A tyrosine on a loop of the target, a HicB family antitoxin from a Paenibacillus type II toxin-antitoxin system, is the landmark of this site. The starting nanobody surrounds it with framework and CDR residues, and also reaches neighbouring strands and an acidic helix.

Target sequence: MQKDIEYYMSLNYTYRFQYVTNDPNYPQGYYFGSFEELDGCHTDAPTVEQLLTDLEEVKRDWLETKLEMGFPVPEPKR

Starting nanobody: QVQLVESGGGSVQAGGSLRLSCAASGVTVSAYPMGWFRQAPGKQREFVAAIFGRGGFTYYADSVKGRFTITRDNAKNTMYLQMDSLKPEDTAVYYCNAQVRDDYGDKTDYWGQGTQVTVSS

Here is the predicted structure of the unmutated complex.
């Protein structure tokens, strides 16, 4: 039985967050987020709320692409 | 290899308009924060505008808000700065920048070589 997109979206992937605020070239702060297990799956946003919303969207896009191409999809180790 | 190339600079009279382009290679313009900066002779480089995130969130320096518009065209992998109602104080070399981060958040800044904008009264 093939694991589908909703199976992977239900897994507890590990977030990494960073608030970027001390960059003299970019005076307004923003958030950067990624997933530990999903290489290249990251985004930026002006607020934590928007970051979390966008991270779920980029996670789905990332997973759908891997599933469509038939590549292995990592699972969190928990 | 990341490269950023500005174009579209030139000379205009006050009140005029210019559109700058920043063509990117080795980086996807929608994947990382990108911005425009400028430096006038004898002054420090200053922030002008930035675009970032999936939705294209934007920030502007107060001195250009309402006159300049930053956009990007993902199909052409190019960022733009539309400059309207130009003032002599806007005269500067304009640079584009990309803040490329790895998955751990470690940053590398990439800069273009700059394009001159001259606004005469």
């Amino acid at each position: 039985m093939q694991k589908d997109i909703e199976y992977y979206m239900s897994l507890n992937y590990t977030y990494r967050f960073q608030y970027v605020t001390n960059d003299p070239n970019y005076p307004q702060g923003y958030y950067f987020g990624s997933f530990e297990e999903l290489d290249g799956c990251h985004t930026d946003a002006p607020t934590v709320e928007q970051l979390l919303t966008d991270l779920e969207e980029v996670k789905r896009d990332w997973l759908e692409t891997k599933l469509e191409m038939g590549f292995p999809v990592p699972e969190p180790k928990r | 290899q990341v490269q950023l190339v500005e174009s579209g600079g030139g000379s205009v009279q006050a009140g005029g308009s210019l559109r700058l382009s920043c063509a990117a290679s080795g980086v996807t313009v929608s994947a990382y924060p990108m911005g425009w900066f400028r430096q006038a002779p004898g002054k420090q480089r200053e922030f002008v505008a930035a675009i970032f995130g999936r939705g294209g969130f934007t920030y502007y320096a107060d001195s250009v808000k309402g006159r300049f518009t930053i956009t990007r065209d993902n199909a052409k992998n190019t960022m733009y700065l539309q400059m309207d109602s130009l003032k002599p104080e806007d005269t500067a070399v304009y640079y584009c920048n990309a803040q490329v981060r790895d998955d751990y958040g470690d940053k590398t800044d990439y800069w273009g070589q700059g394009t001159q904008v001259t606004v005469s009264s």

Numbering runs sequentially along each chain, with no antibody scheme. All structures and effects here are model-based predictions, and none has been tested experimentally. Each variant adds one nanobody mutation to the incumbent, the best design so far, and is compared with it.

## Arg101Lys in CDR3

In the presence of Arg101Lys, predicted binding appears unaffected. The arginine lies against the target's Val20 and Phe32 and hydrogen-bonds to its Tyr30. Lysine keeps both aromatic partners and trades Val20 for a salt bridge to Asp44 and a backbone hydrogen bond to His42. Some packing disappears elsewhere, so gains and losses may cancel. Arginine stays.

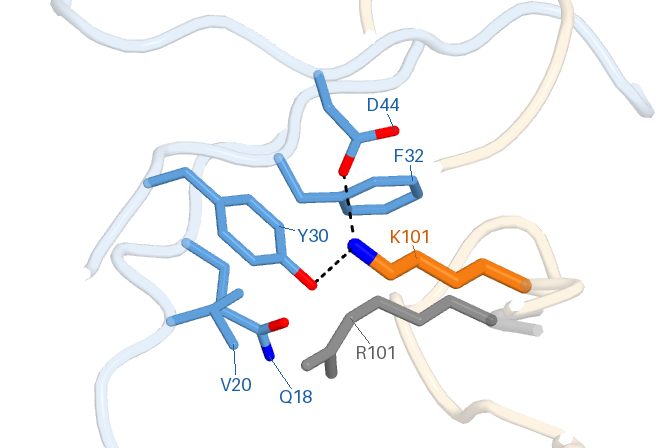
Arg101Lys near the target's Val20, Tyr30, Phe32 and Asp44, with the old side chain gray, the new one orange and target residues blue. Only one of the repeated predictions is pictured each time, with dashes for its possible hydrogen bonds; the text counts only contacts that most of the models share.

## Met34Leu in CDR1

Here Met34Leu keeps predicted binding steady. Both side chains only graze the target's Tyr26, the landmark tyrosine, so exchanging one hydrophobic residue for another probably changes little that the target can sense. Methionine stays.

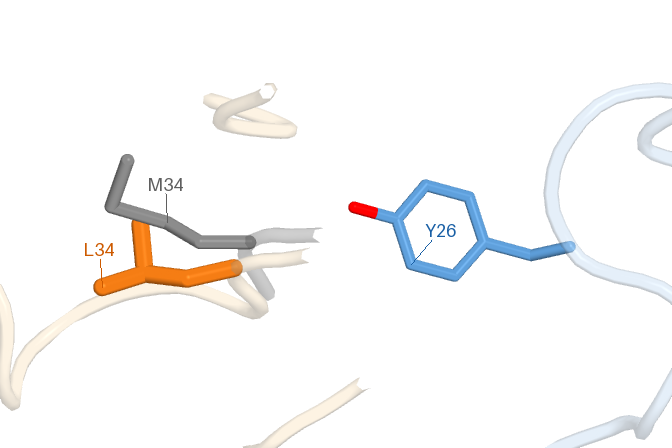
Met34Leu beside the target's Tyr26.

## Arg54Leu in CDR2

Given Arg54Leu, the variant is expected to surpass the incumbent in binding. Arginine packs along the target's helix at Asp54, Glu57 and Val58, forming salt bridges with Glu57 and Asp61. Leucine gives up the bridges but keeps the packing, while the nanobody's Phe47 gains contact with target Tyr26. Exposed salt bridges often repay little of their desolvation cost, and a compact hydrophobic group may suit Val58 better. Leu54 is carried forward.

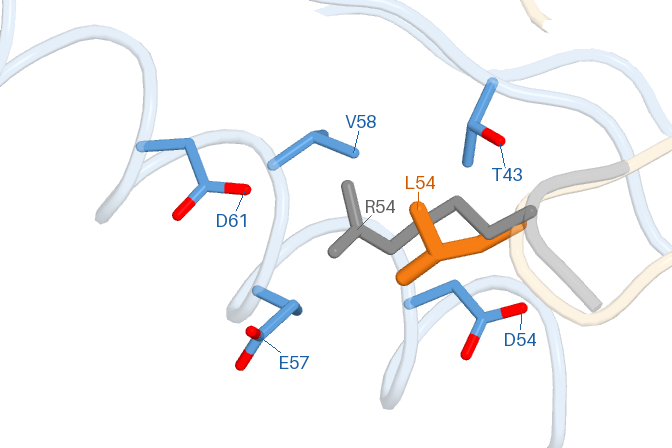
Arg54Leu with the target's Asp54, Glu57, Val58 and Asp61.

## Gly55Leu in CDR2

With Gly55Leu present, predicted binding appears greatly diminished. The glycine has no consistent contact with the target, yet the leucine variant cannot be placed reliably at all. Glycine permits backbone angles that other residues resist, so the loop's shape may depend on it. The mutation is dropped.

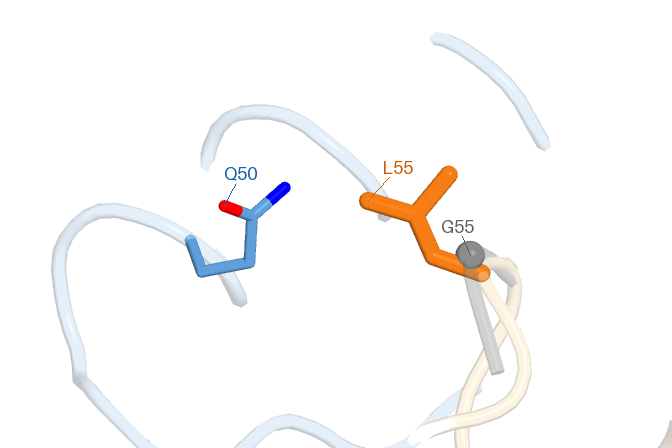
Gly55Leu near the target's Gln50.

## Tyr59His in CDR2

Here Tyr59His lowers predicted binding. Tyrosine rests on the target's Gln28 and hydrogen-bonds to the backbone of its Gly29. Histidine retains only the Gln28 contact, although the nanobody's Gly53 gains a backbone hydrogen bond to target Asp44. A more polar ring may suit this spot poorly, but the contacts do not establish the cause. The incumbent stands.

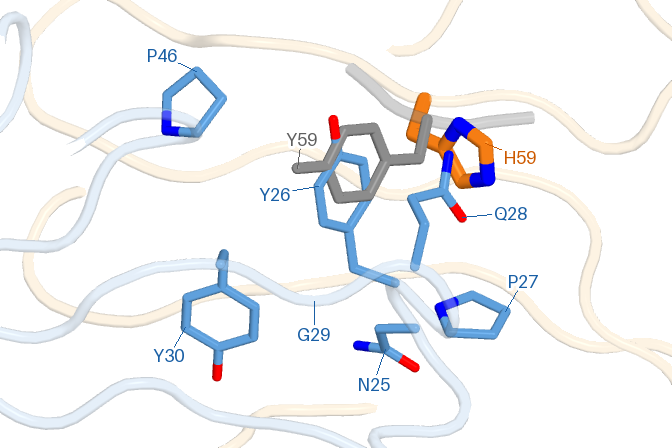
Tyr59His beside the target's Tyr26, Gln28, Gly29 and Pro46.

## Gln99Leu in CDR3

Given Gln99Leu, the variant is expected to outdo the incumbent in binding. Glutamine packs against the target's Tyr26 and hydrogen-bonds to its Tyr30, whereas leucine packs on Tyr30, plausibly a better use of that aromatic surface.

The wider interface shifts too. The nanobody's Phe52 and Tyr59 reach target Tyr26, and the backbone of its Gly55 bonds to target Asp54, while its Tyr32, Pro33 and Leu54 each lose a contact. The benefit may partly reflect this reseating. Leu99 joins the incumbent.

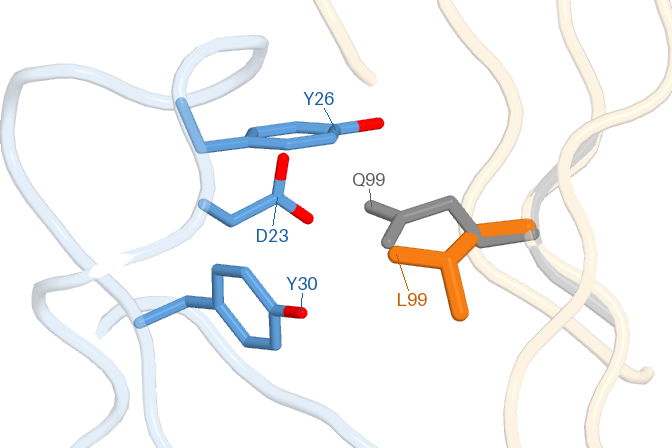
Gln99Leu with the target's Asp23, Tyr26 and Tyr30, the old binder superimposed on the new pose.

## Asp109Glu in CDR3

In the presence of Asp109Glu, modelled binding appears sharply reduced. Both acids sit near the like charge of the target's Asp23, and glutamate adds a hydrogen bond to its Asn25. Some packing is gained elsewhere, but the nanobody's Phe47 and Phe52 leave target Tyr26, and Gly55 loses its bond to the helix. The longer side chain may push the nanobody into a poorer seat. Aspartate stays.

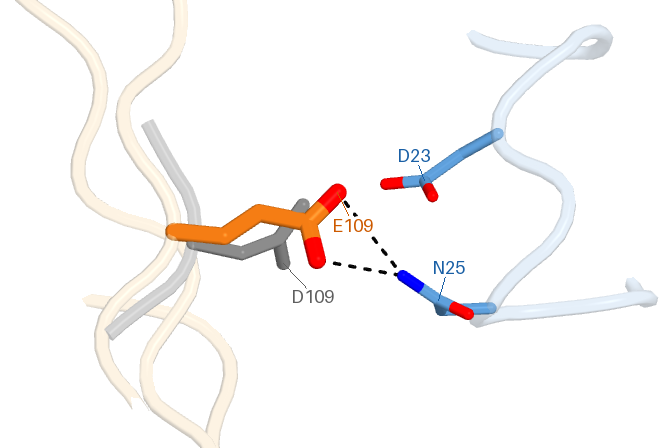
Asp109Glu near the target's Asp23 and Asn25, with the old binder overlaid on the new pose.

## Pro33Asn in CDR1

Here Pro33Asn lowers predicted binding substantially. Both residues pack against the target's Asp44, but the nanobody's Leu99 loses target Tyr30, and its Tyr59 loses a hydrogen bond to the backbone of target Gln28. Proline's rigidity may help organize the surrounding binding surface, and it is retained.

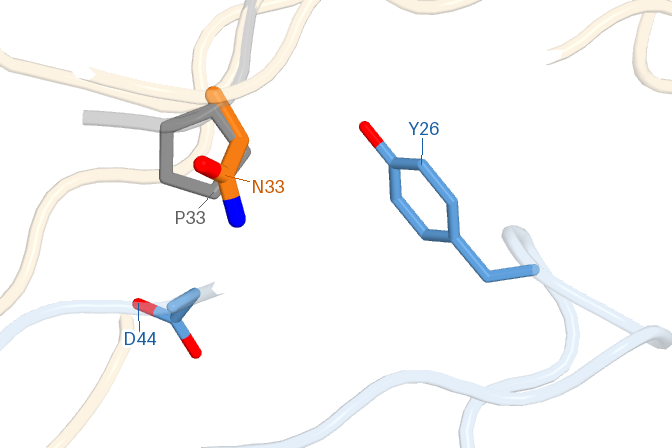
Pro33Asn with the target's Tyr26 and Asp44.

## Gly53Gln in CDR2

Given Gly53Gln, the variant is expected to fall short of the incumbent in binding. Glycine barely brushes the target's Thr43 and Asp54, whereas glutamine hydrogen-bonds to Thr43 and Asp44 and packs on the latter. Despite further gains elsewhere, the nanobody's Phe37 and Tyr59 lose target Tyr26, and Gly55 loses its helix bond. Accommodating a side chain here may cost more than the new bonds return. Glycine stays.

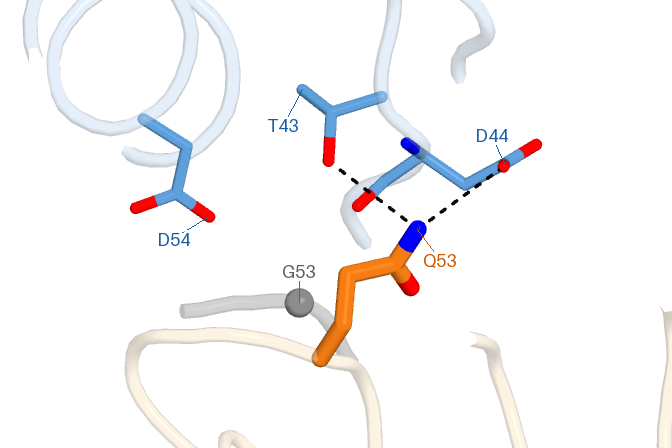
Gly53Gln among the target's Thr43, Asp44 and Asp54.

## Phe57His in CDR2

With Phe57His in place, predicted binding appears unchanged. Either ring covers the target's Pro46, Gln50 and Asp54. Histidine adds a hydrogen bond to Asp54 while the nanobody's Gly55 loses its own bond to that residue, which looks like an even exchange. Phenylalanine is kept.

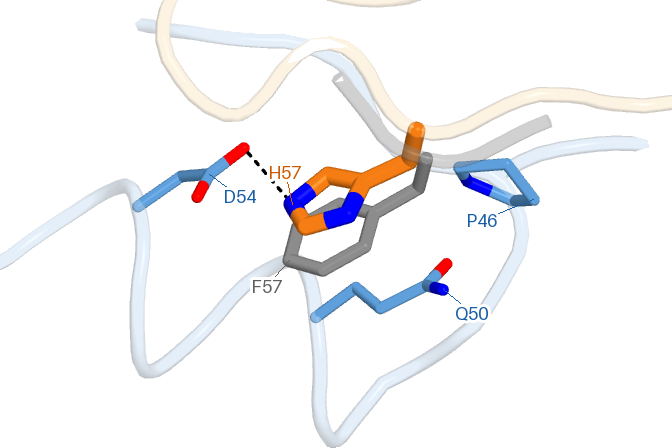
Phe57His against the target's Pro46, Gln50 and Asp54.

## Asn97Lys in CDR3

Here Asn97Lys cuts predicted binding severely. In the incumbent, the asparagine only skims the target's Tyr26, and with lysine no dependable binding geometry emerges. A long, charged side chain may be hard to fit where the nanobody encloses that ring. Asparagine stays.

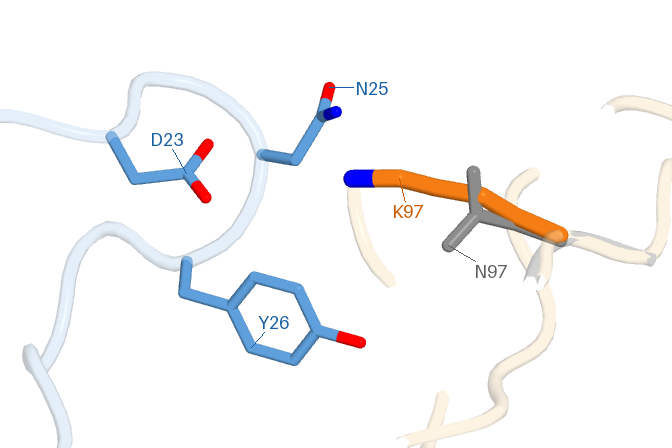
Asn97Lys near the target's Asp23, Asn25 and Tyr26, with the variant superimposed on the earlier design's pose.

## Gly105Pro in CDR3

Given Gly105Pro, the variant is expected to bind far less well than the incumbent. Glycine lightly touches the target's Phe32 and His42, while proline has no stable partner. A few contacts appear elsewhere, but the nanobody's Arg101 leaves target His42, and its Tyr59 loses both hydrogen bonds to the target's backbone. Proline may force CDR3 into a less suitable shape, and it is not adopted.

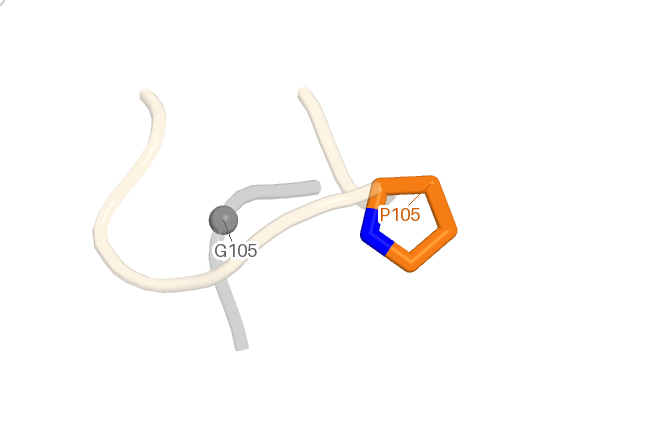
Gly105Pro with the old binder overlaid on the new pose and no target residue close enough to draw.

## Gly53Ser in CDR2

In the presence of Gly53Ser, predicted binding appears drastically weakened. Glycine's slight contact with the target's Thr43 and Asp54 gives way to a complex that cannot be modelled with confidence. Since the larger glutamine does less harm, bulk alone is no explanation. Both results fit a backbone preference for glycine, though the difference between them remains unexplained. The incumbent is unchanged.

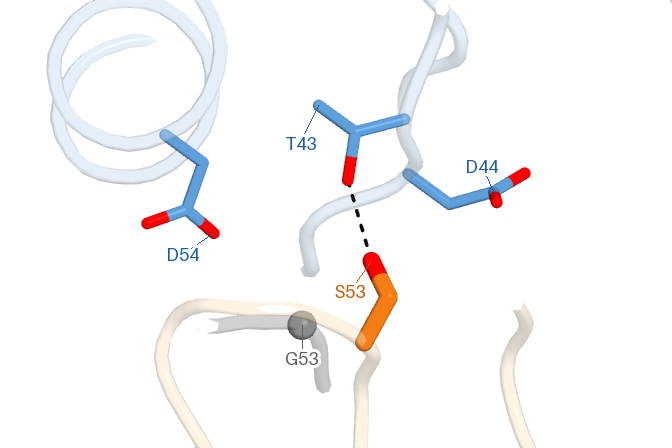
Gly53Ser near the target's Thr43, Asp44 and Asp54.

## Asp103Tyr in CDR3

Here Asp103Tyr raises predicted binding. Aspartate touches the target's Gly40 and shares a backbone-to-backbone hydrogen bond with it. Tyrosine loses that bond but spreads over both Asp39 and Gly40, while the nanobody's Arg101 stops packing on target His42. The gain probably comes from offering a broad ring and removing a negative charge beside an acidic loop. Tyr103 is carried forward.

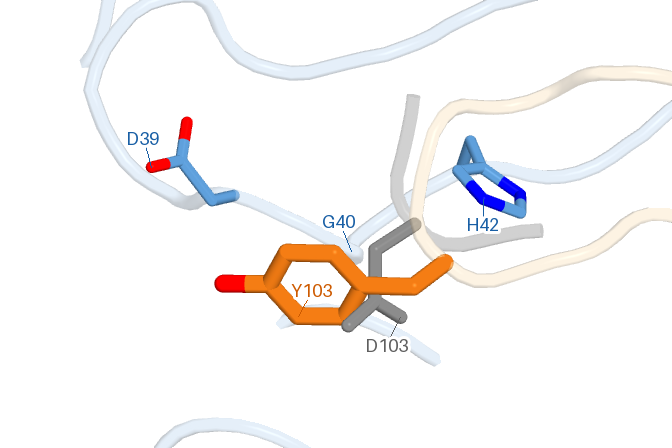
Asp103Tyr with the target's Asp39, Gly40 and His42.

## Pro33Asn alongside Tyr103

Given Pro33Asn, the variant is expected to trail the updated incumbent in binding. This time asparagine hydrogen-bonds to the target's Asp44 as well as packing on it, and the nanobody's Lys107 gains packing against target Asp23. These contacts do not explain the decline, but a setback in both backgrounds supports a structural role for proline, which stays.

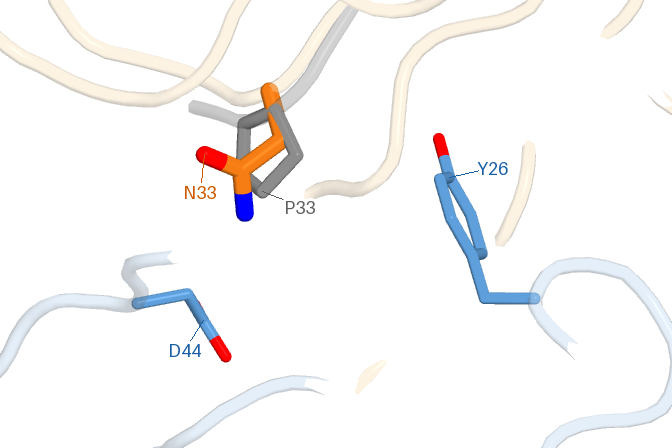
Pro33Asn beside the target's Tyr26 and Asp44.

## Tyr59Val in CDR2

With Tyr59Val present, predicted binding appears enhanced. By now the tyrosine packs on the target's Tyr26, Gln28 and Pro46 and hydrogen-bonds to the backbone of Gln28 and Gly29. Valine keeps only the packing on Gln28 and Pro46, so the contacts offer no clear reason for the gain. Set beside histidine's decline, the result suggests that a small nonpolar group fits well and the hydrogen bonds are dispensable. Val59 enters the incumbent.

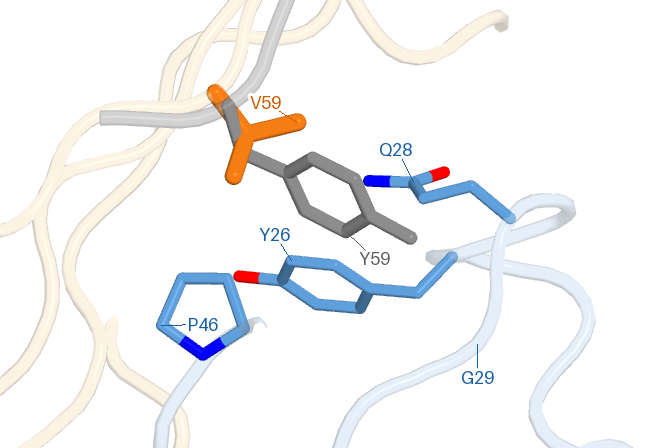
Tyr59Val with the target's Tyr26, Gln28, Gly29 and Pro46.

## Gly105Asn in CDR3

Here Gly105Asn lowers predicted binding. Where glycine makes glancing contact, asparagine packs on the target's Phe32 and hydrogen-bonds to its His42. However, the nanobody's Asp102 loses its backbone bond to that histidine, and Tyr103 loses target Gly40. As with proline, replacing glycine seems to disturb how the loop lies. Glycine stays.

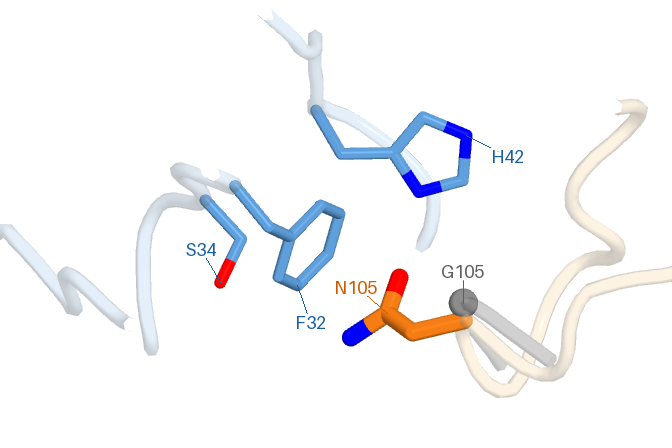
Gly105Asn near the target's Phe32, Ser34 and His42.

## What the target wants

The best design overall carries Arg54Leu + Tyr59Val + Gln99Leu + Asp103Tyr. It has a confidently modelled interface and is predicted to bind far better than the starting nanobody.

Final nanobody: QVQLVESGGGSVQAGGSLRLSCAASGVTVSAYPMGWFRQAPGKQREFVAAIFGLGGFTVYADSVKGRFTITRDNAKNTMYLQMDSLKPEDTAVYYCNALVRDYYGDKTDYWGQGTQVTVSS

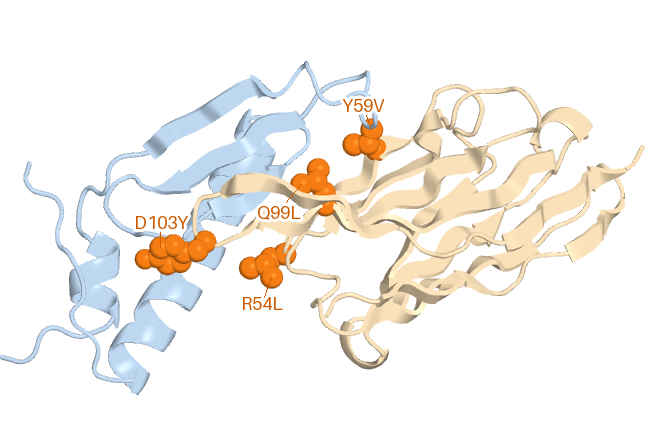
The whole final complex, with the target pale blue, the binder pale orange and side chains that differ from the start as orange spheres.

The predictions favor a nonpolar enclosure for the target's Tyr26, supplied by the nanobody's Phe37, Phe47, Ala50 and Phe52, with Phe52 also spanning target Tyr30, Asp44, Ala45 and Pro46. Around this core, they favor leucine at nanobody position 99 against target Tyr30, leucine at 54 against the helix, valine at 59 against Gln28 and Pro46, and tyrosine at 103 over Asp39 and Gly40. Position 57 accepts phenylalanine or histidine. Position 101 accepts arginine or lysine, whose positive charge complements target Asp44, much as the nanobody's Lys107 complements target Asp23.

The predictions also favor keeping the nanobody's Pro33 and its glycines at 53, 55 and 105, which probably shape the loops despite their modest contacts. They argue against lysine at 97 and a longer acid at 109. An added hydrogen bond is a poor guide here: the variants that improve predicted binding all give up polar contacts, while several that gain them fare worse.